# Shaping a nanobody against a bacterial PIN domain

The starting design is a 112-residue nanobody set against a bacterial PIN domain-containing protein. Every structure here is computed, and each effect on binding is a prediction from the modelled interface, never a measurement.

Target sequence: MLLLDTCTLLWLVLDQDKLSARAKEAIQKNRASLFVSGISGFEVALLVKKGQLQLPISPNLWMQNCLRLHGLGEIPISIEVASQSVFLKEIHKDPADRFIIATAIANKLSILTPDKKIAEYSHVKVIW

Starting nanobody: EVQLVESGGGLVQAGGSLRLSCVASGIDVGKRYQAWYRQPPGNERDWVATIHQDRTLYADSVKGRFTVSRDNAKNTLYLQMNSLEPEDTATYYCWDTKNQIWGQGTLVTVSS

Here is the predicted structure of the unmutated complex.
């Protein structure tokens, strides 16, 4: 069961050449068990607000279509995940990435991410 | 320079068919994430259909009537529109997700 970080989700949709061979293989082997965190909706909307991503429709609708197109499940941000993210070791300081890490721990998911700082967390398996 | 040019729009009676084309230059349409959107007169832009690699997805309002496809040899994205209804009247745009660009649009008018 795999949790994609926001970067990996965007590359899956925008530019699959940026996915590693191992990431592509893991996606294919786990097609029925791919997930994204609700926090990725926040991150995509923020990129649009900052002008770093242009989308043809609202970020919400675009994200929902991406999930449907690729058969991805959404994991909502729970109080458990949000509160536990605050107590993670200070390896990664970005709140959105901390939500993704906490989501993976709480749901026993491997994270599909190129981010080497996420791989430093001992309770998290990272694939890339 | 990356450009998308839509064509194939026009006036058609309800129940009729049209095929829209979106010719790309400066990129290969290949297996890219590409989509059709439409903007009805005086309304916001709506999603119509998406193609990425060998996957397609359709808005509920067009499912079963519209088919998105592409021809890599002609570097062209298509939208086959069958059983057209007056509610399909709109300017249709193609979109390339990687380059985040639009075409100029092609007008489809469906008369009663």
């Amino acid at each position: 069961m795999l949790l994609l970080d926001t970067c990996t989700l965007l590359w899956l949709v925008l530019d699959q050449d940026k996915l590693s061979a191992r990431a592509k293989e893991a996606i294919q082997k786990n097609r029925a068990s791919l997930f994204v965190s609700g926090i990725s909706g926040f991150e995509v909307a923020l990129l649009v607000k900052k002008g770093q991503l242009q989308l043809p429709i609202s970020p919400n609708l675009w994200m929902q279509n991406c999930l449907r197109l690729h058969g991805l499940g959404e994991i909502p941000i729970s109080i458990e995940v949000a509160s536990q993210s605050v107590f993670l070791k200070e390896i990664h300081k970005d709140p959105a990435d901390r939500f993704i890490i906490a989501t993976a721990i709480a749901n026993k998911l491997s994270i599909l991410t190129p981010d080497k700082k996420i791989a430093e967390y001992s309770h998290v398996k990272v694939i890339w | 320079e990356v450009q998308l040019v839509e064509s194939g729009g026009g006036l058609v009676q309800a129940g009729g068919s049209l095929r829209l084309s979106c010719v790309a230059s400066g990129i290969d349409v290949g297996k890219r994430y590409q989509a059709w959107y439409r903007q009805p007169p005086g309304n916001e832009r709506d999603w119509v259909a998406t193609i990425h690699q060998d996957r397609t997805l359709y808005a509920d309002s067009v499912k079963g009537r519209f088919t998105v496809s592409r021809d890599n040899a002609k570097n062209t994205l298509y939208l086959q529109m069958n059983s057209l209804e007056p509610e399909d009247t709109a300017t249709y745009y193609c979109w390339d997700t990687k380059n985040q660009i639009w075409g100029q649009g092609t007008l489809v008018t469906v008369s009663s």

Numbering runs sequentially along each chain, without an antibody scheme. The nanobody covers a helical patch and a neighbouring loop. On the helices, binder Tyr33 in CDR1 rests on target Val13, Cys66 and Leu69. In CDR2, binder His52 and Gln53 hydrogen-bond to target His70 and Gln16 respectively, while binder Leu57 lies across target Asn65, Arg68 and Leu69.

In CDR3, binder Lys98 forms a salt bridge with target Asp15, and binder Gln100 hydrogen-bonds to the loop backbone at target Gln54. Binder Tyr37, Trp95 and Trp102 gather around target Pro56.

All substitutions are in the binder. Each round is compared with the baseline, the best design up to that point.

## Round 1

Arg55Phe underperforms in silico and is dropped. In CDR2, the arginine rests on target Leu69 but sits near the like charge of target Arg31. Phenylalanine removes that charge yet only grazes both residues, and binder Tyr33 and Leu57 also lose some packing. A rigid ring may fit this spot less well than a flexible chain.

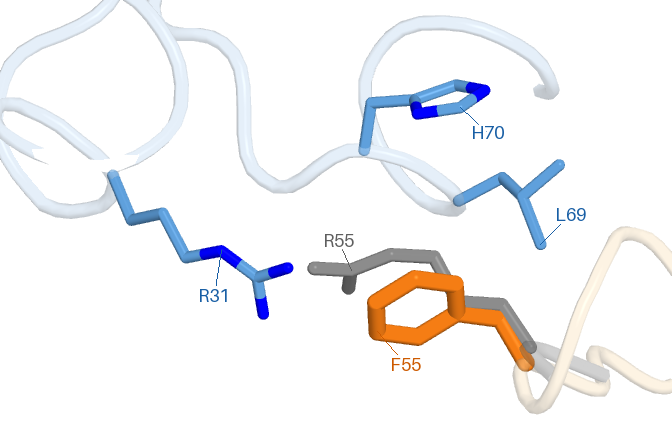
Arg55Phe near target Arg31, Leu69 and His70, with the old side chain gray, the new one orange and target residues blue. Dashes in these pictures mark polar contacts in a single prediction; the text goes by what most predictions agree on, which may be fewer bonds.

## Round 2

His52Gly/Gln53Gly/Gln100Ile is predicted to be damaging, so the baseline stays. The glycines give up the hydrogen bonds to target His70 and Gln16, along with the histidine's packing. Isoleucine has no polar group to bond with the backbone of target Gln54. Any of these losses could contribute.

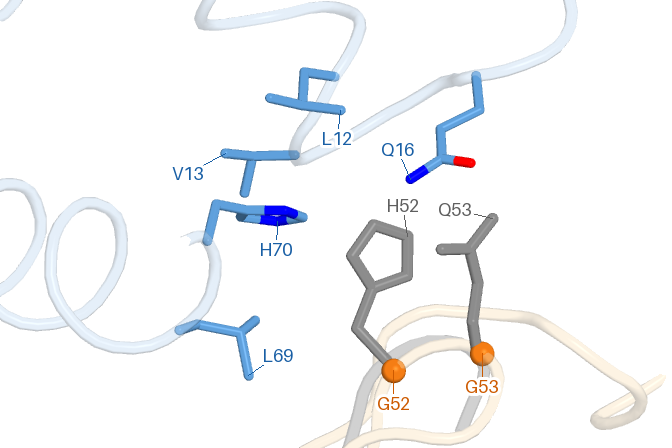
His52Gly and Gln53Gly beside target Val13, Gln16 and His70.

## Round 3

Thr56Tyr/Gln100Leu underperforms severely in silico and is discarded. Binder Thr56 only brushes target Leu69, whereas Gln100 bonds to the target loop, which a leucine side chain cannot do. The variant has no reliable modelled placement, so the effects of that loss and of the bulky tyrosine remain unknown.

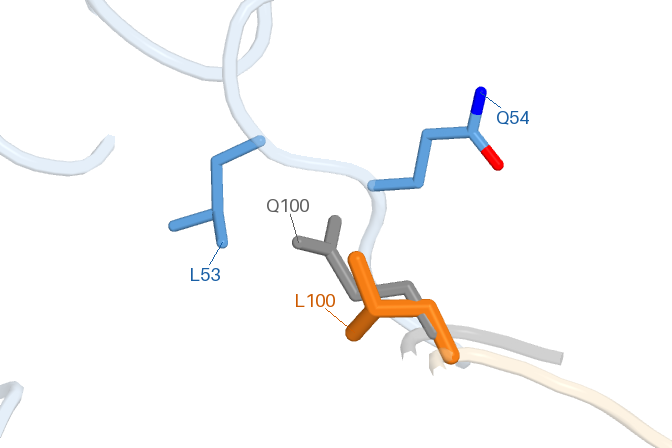
Gln100Leu next to target Leu53 and Gln54.

## Round 4

Tyr33Gln is predicted to be tolerated, but with no clear gain it is not kept. Of the ring's partners, target Val13, Cys66 and Leu69, glutamine retains only Leu69. Binder His52 gains a hydrogen bond to target Gln16, which may offset the lost packing.

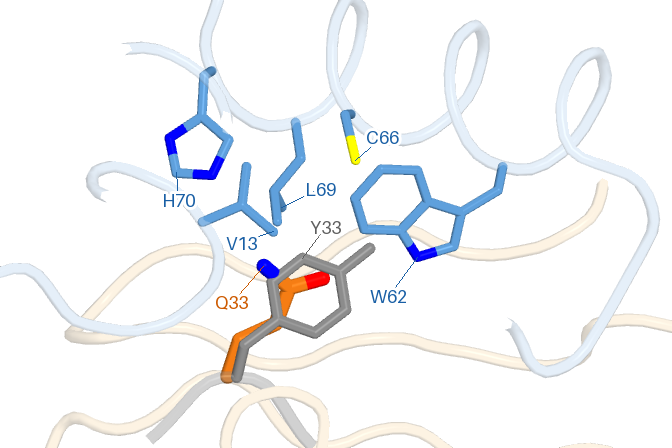
Tyr33Gln among target Val13, Cys66 and Leu69.

## Round 5

With Leu57Phe/Tyr58Arg, the prediction is severe damage, and the baseline stands. Binder Leu57 lies along the target helix, and Tyr58 just reaches target Arg68. No dependable pose emerges for the variant. Phenylalanine might crowd the helix, or the new arginine might repel Arg68.

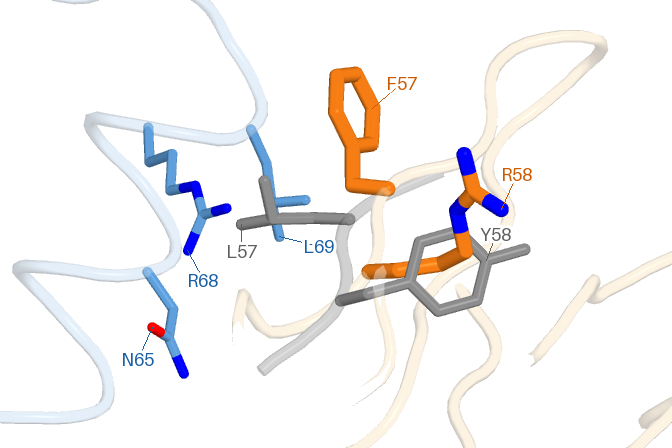
Leu57Phe and Tyr58Arg facing target Asn65, Arg68 and Leu69.

## Round 6

Thr97Glu/Asn99Ser performs on a par with the baseline in silico and is not adopted. In CDR3, threonine contacts only target Leu14. The longer glutamate also reaches target Trp62 and hydrogen-bonds to it, although binder Thr50 loses its packing on target Leu69. Neither residue at position 99 holds a lasting contact.

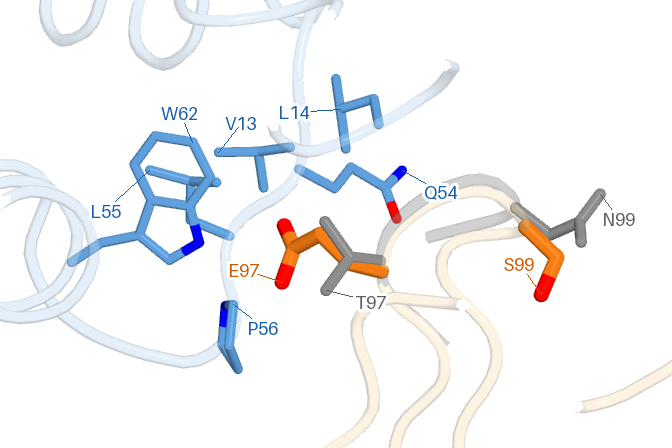
Thr97Glu and Asn99Ser near target Leu14 and Trp62.

## Round 7

Leu57Lys is predicted to be severely damaging and is rejected. Leucine offers a branched, nonpolar surface to target Asn65, Arg68 and Leu69, and with lysine the complex cannot be placed with confidence. A plausible cause is the positive charge introduced beside Arg68, together with poorer packing.

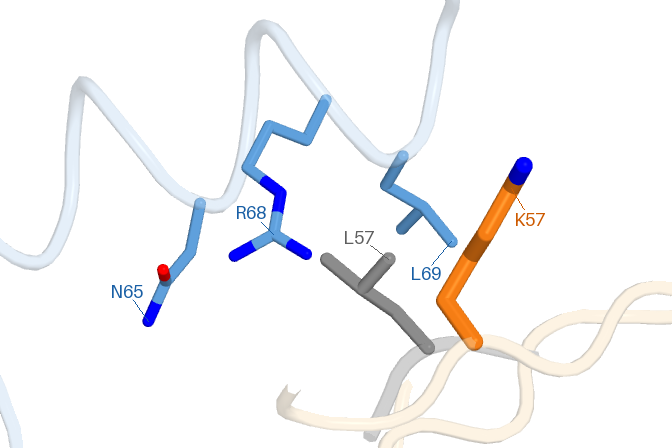
Leu57Lys opposite target Asn65, Arg68 and Leu69.

## Round 8

Thr97Gln outperforms the baseline in silico and replaces it. Glutamine keeps threonine's contact with target Leu14, packs against and hydrogen-bonds to target Trp62, and also bonds to the backbone of target Gln54. Binder Thr50 and Lys98 lose some packing, but the salt bridge survives.

The glutamate in round 6 reaches Trp62 without making the backbone bond. An amide can both donate and accept hydrogen bonds, which probably lets glutamine link the target's helix and loop.

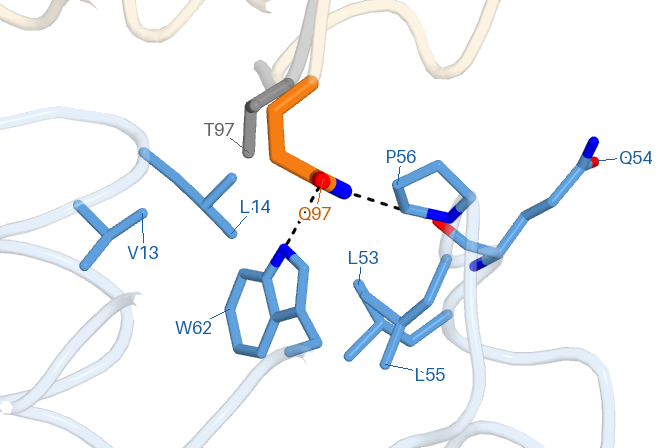
Thr97Gln among target Leu14, Gln54 and Trp62.

## Round 9

Tyr33Phe/His52Ala/Leu57Val underperforms by a wide margin in silico and is set aside. Alanine cannot reproduce the histidine's bond to target His70, valine shortens the side chain facing target Leu69, and phenylalanine removes a hydroxyl. Without a trustworthy pose, these effects cannot be separated.

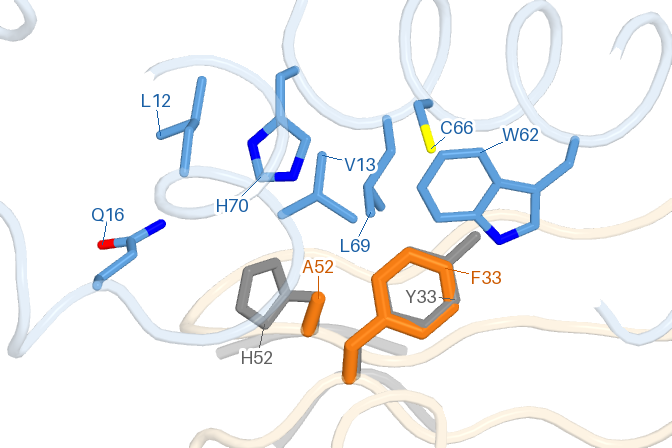
Tyr33Phe and His52Ala near target Val13, Leu69 and His70.

## Round 10

For Tyr33Gln/Gln100Arg, heavy damage is predicted, and neither substitution is kept. Gln33 only skims target Val13 and Leu69, where the ring rested. Arg100 still lies against target Gln54, but the backbone there loses its bonds to both binder positions 100 and 97. Since Tyr33Gln alone is tolerated on the earlier baseline, suspicion falls on Arg100 or on the combination.

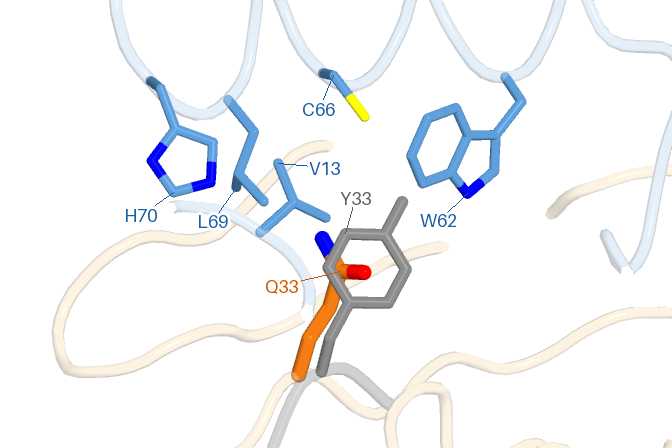
Tyr33Gln beside target Val13, Leu69 and His70.

## Round 11

Tyr33Pro/His52Leu/Lys98Ser is predicted to be highly damaging, leaving the baseline unchanged. It removes the ring on target Val13 and Leu69, the group that bonds to target His70 and the charge paired with target Asp15. Proline may also distort CDR1, though the modelled pose is too uncertain to tell.

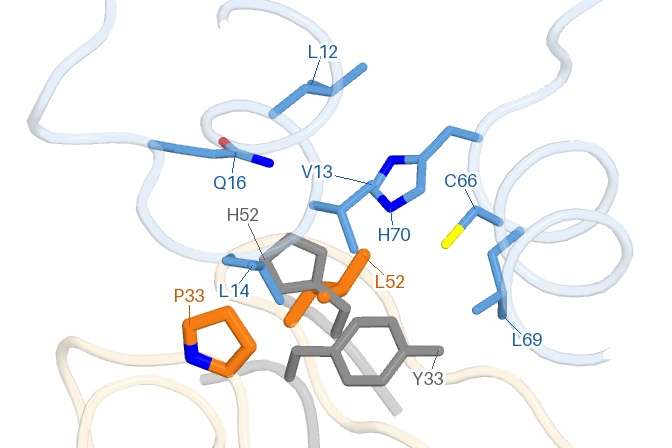
Tyr33Pro and His52Leu near target Val13, Leu69 and His70.

## Round 12

In silico, Tyr33Thr/Tyr58Pro/Lys98Ser underperforms sharply and goes no further. Again the ring at position 33 and the charge facing target Asp15 disappear together, while proline constrains the binder backbone near target Arg68. No reliable arrangement emerges to show which matters most.

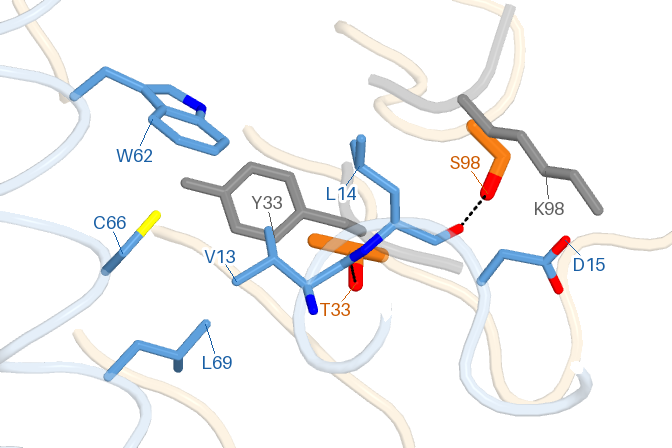
Tyr33Thr and Lys98Ser with target Val13, Asp15 and Leu69.

## Round 13

Tyr33Phe/Leu57Ile is predicted to be advantageous, and both substitutions join Gln97 in the baseline. Tyrosine at this stage contacts target Val13 and Leu69, and phenylalanine adds target Cys66. Isoleucine keeps all of leucine's partners. Nearby, binder His52 now packs on target Leu69, and the backbone of binder Tyr58 bonds to target Arg68.

The pair seems to settle the binder more snugly on this largely nonpolar patch, though neither can be credited alone. The result also suggests that Phe33 is not the main problem in round 9.

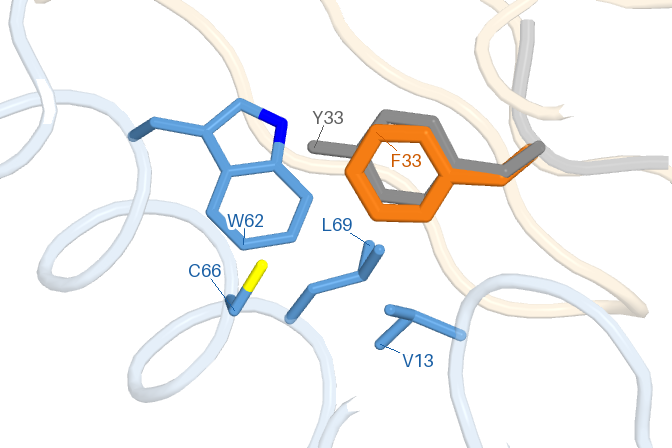
Tyr33Phe among target Val13, Trp62, Cys66 and Leu69.

## Round 14

Ile57Gly underperforms markedly in silico, so isoleucine stays. Its contacts with target Asn65, Arg68 and Leu69 shrink to a faint touch on Leu69, and binder His52 loses its packing on that leucine too. This single substitution suggests that position 57 supports its neighbours as well as covering the helix.

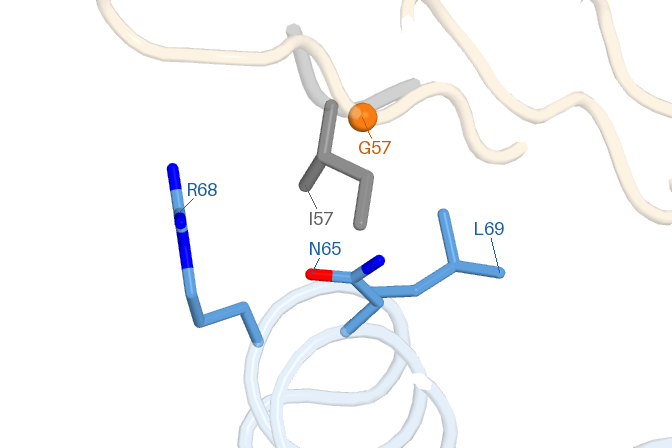
Ile57Gly across from target Asn65, Arg68 and Leu69.

## Round 15

Val29Thr/Phe33Gln/Thr50Tyr is predicted to be severely damaging and is not carried forward. Position 29 has no stable target contact either way, and Gln33 loses target Cys66. Tyr50, replacing a threonine that scarcely reaches target Leu69, packs on it and hydrogen-bonds to target Asn65. Binder His52 and Arg55 gain hydrogen bonds as well, so the contacts do not explain the decline.

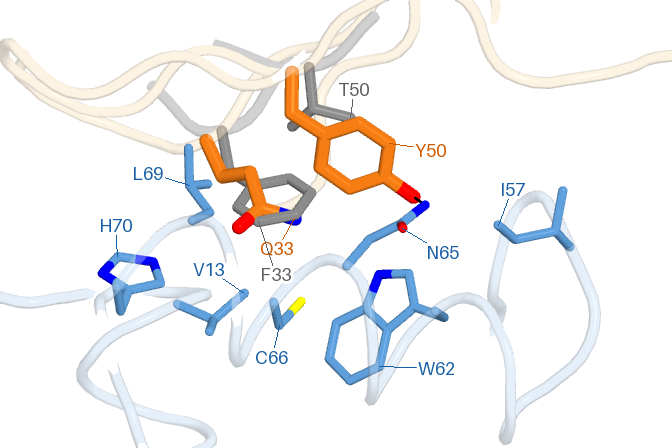
Phe33Gln and Thr50Tyr near target Val13, Asn65, Cys66 and Leu69.

## Round 16

Gln53Leu/Arg55Leu/Asn99Ala outperforms the baseline in silico, and all three are carried forward. Binder Leu53 trades a hydrogen bond to target Gln16 for packing against it. Binder Leu55 keeps arginine's contacts with target Leu69 and His70 while removing the positive charge near target Arg31. Position 99 still makes no lasting contact.

Relief of repulsion with packing preserved, unlike the phenylalanine of round 1, is a plausible explanation, but no substitution here is tested alone.

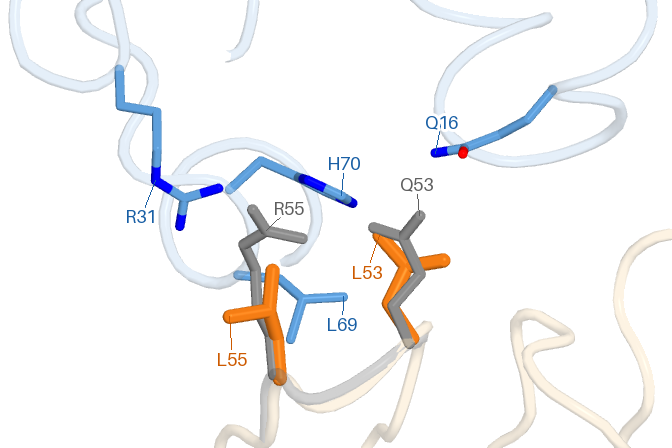
Arg55Leu and Gln53Leu beside target Gln16, Arg31, Leu69 and His70.

## Round 17

Thr56Ser/Ile57Met/Lys98Asp is predicted to do major damage and is discarded. Serine, like threonine, hardly meets the target. Methionine keeps isoleucine's partners, but binder Tyr58 loses its backbone bond to target Arg68, and binder Lys63 now lies near that like charge. Asp98 reverses the charge that paired with target Asp15 and ends the salt bridge, a likely contributor.

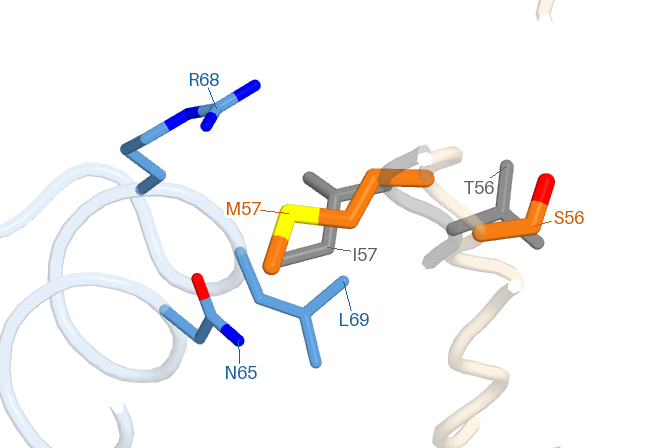
Ile57Met and Thr56Ser along target Asn65, Arg68 and Leu69.

## Round 18

Phe33Leu/Lys98Tyr underperforms in silico, and the baseline holds. Leucine only grazes target Val13, Cys66 and Leu69, all of which the ring contacts firmly. Tyrosine lies against target Asp15 but has no charge for a salt bridge. Either weakened contact could account for the result.

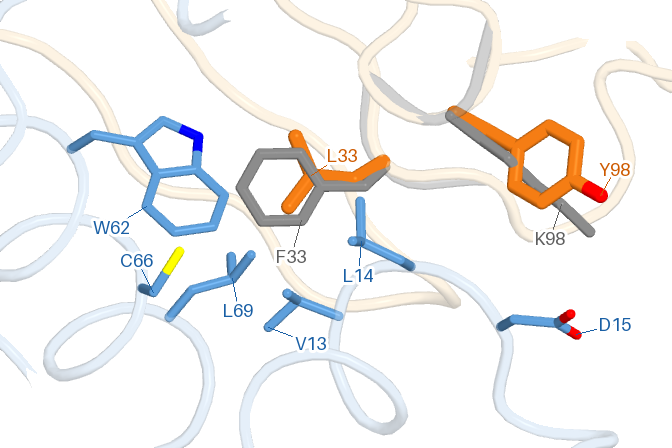
Phe33Leu and Lys98Tyr with target Val13, Asp15, Cys66 and Leu69.

## Round 19

Leu55Arg/Ile57Leu/Gln97Ser is predicted to be strongly damaging and is rejected. Arg55 gains a bond to the backbone of target Leu69 but restores the like charge near target Arg31. Leu57 loses target Leu69, and binder Tyr58 loses its bond to target Arg68. Serine appears too short for glutamine's bonds to target Trp62 and Gln54. All three positions changed in earlier gains, and their shares of this loss are unresolved.

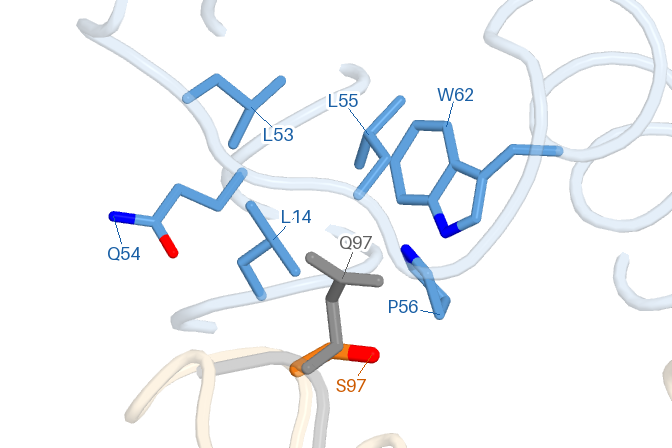
Gln97Ser near target Leu14, Gln54 and Trp62.

## What this target wants

The best design comes from round 16 and carries Tyr33Phe/Gln53Leu/Arg55Leu/Leu57Ile/Thr97Gln/Asn99Ala. It far outperforms the start in silico, and its interface is predicted with confidence.

Final nanobody: EVQLVESGGGLVQAGGSLRLSCVASGIDVGKRFQAWYRQPPGNERDWVATIHLDLTIYADSVKGRFTVSRDNAKNTLYLQMNSLEPEDTATYYCWDQKAQIWGQGTLVTVSS

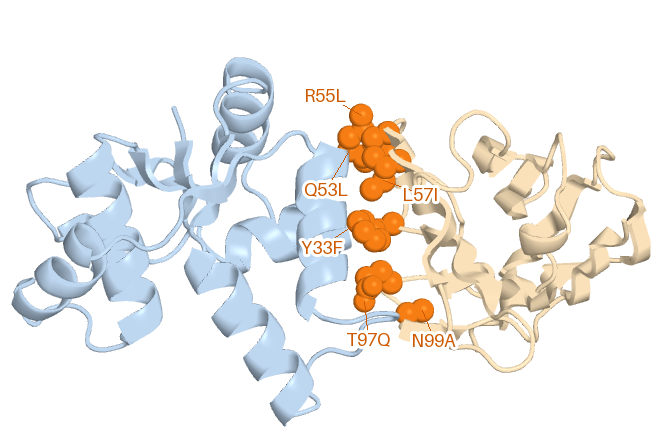
The final complex, with the target pale blue, the binder pale orange and side chains that differ from the start as orange spheres.

The predictions favor a close, mostly nonpolar fit around target Leu69. Binder Phe33 covers it along with target Val13 and Cys66, Ile57 follows the helix, and His52 adds a hydrogen bond to target His70. Leucines at binder positions 53 and 55 suit the edge of this patch, although that evidence comes from a combined change. Binder Tyr37, Trp95 and Trp102 surround target Pro56 but are never varied.

In CDR3, the predictions favor specific polar partners. Glutamine at binder position 97 links target Trp62 to the backbone of target Gln54, and is the only gain traced to a single substitution. Binder Gln100 bonds to the same loop residue, and Lys98 pairs with target Asp15.

The clearest things to avoid are lysine or glycine at binder position 57 and phenylalanine at 55. Every variant that replaces binder His52, Lys98 or Gln100 also underperforms in silico, though always alongside other substitutions. Positive charge near target Arg31 or Arg68 deserves caution, and extra hydrogen bonds do not by themselves ensure better predicted binding.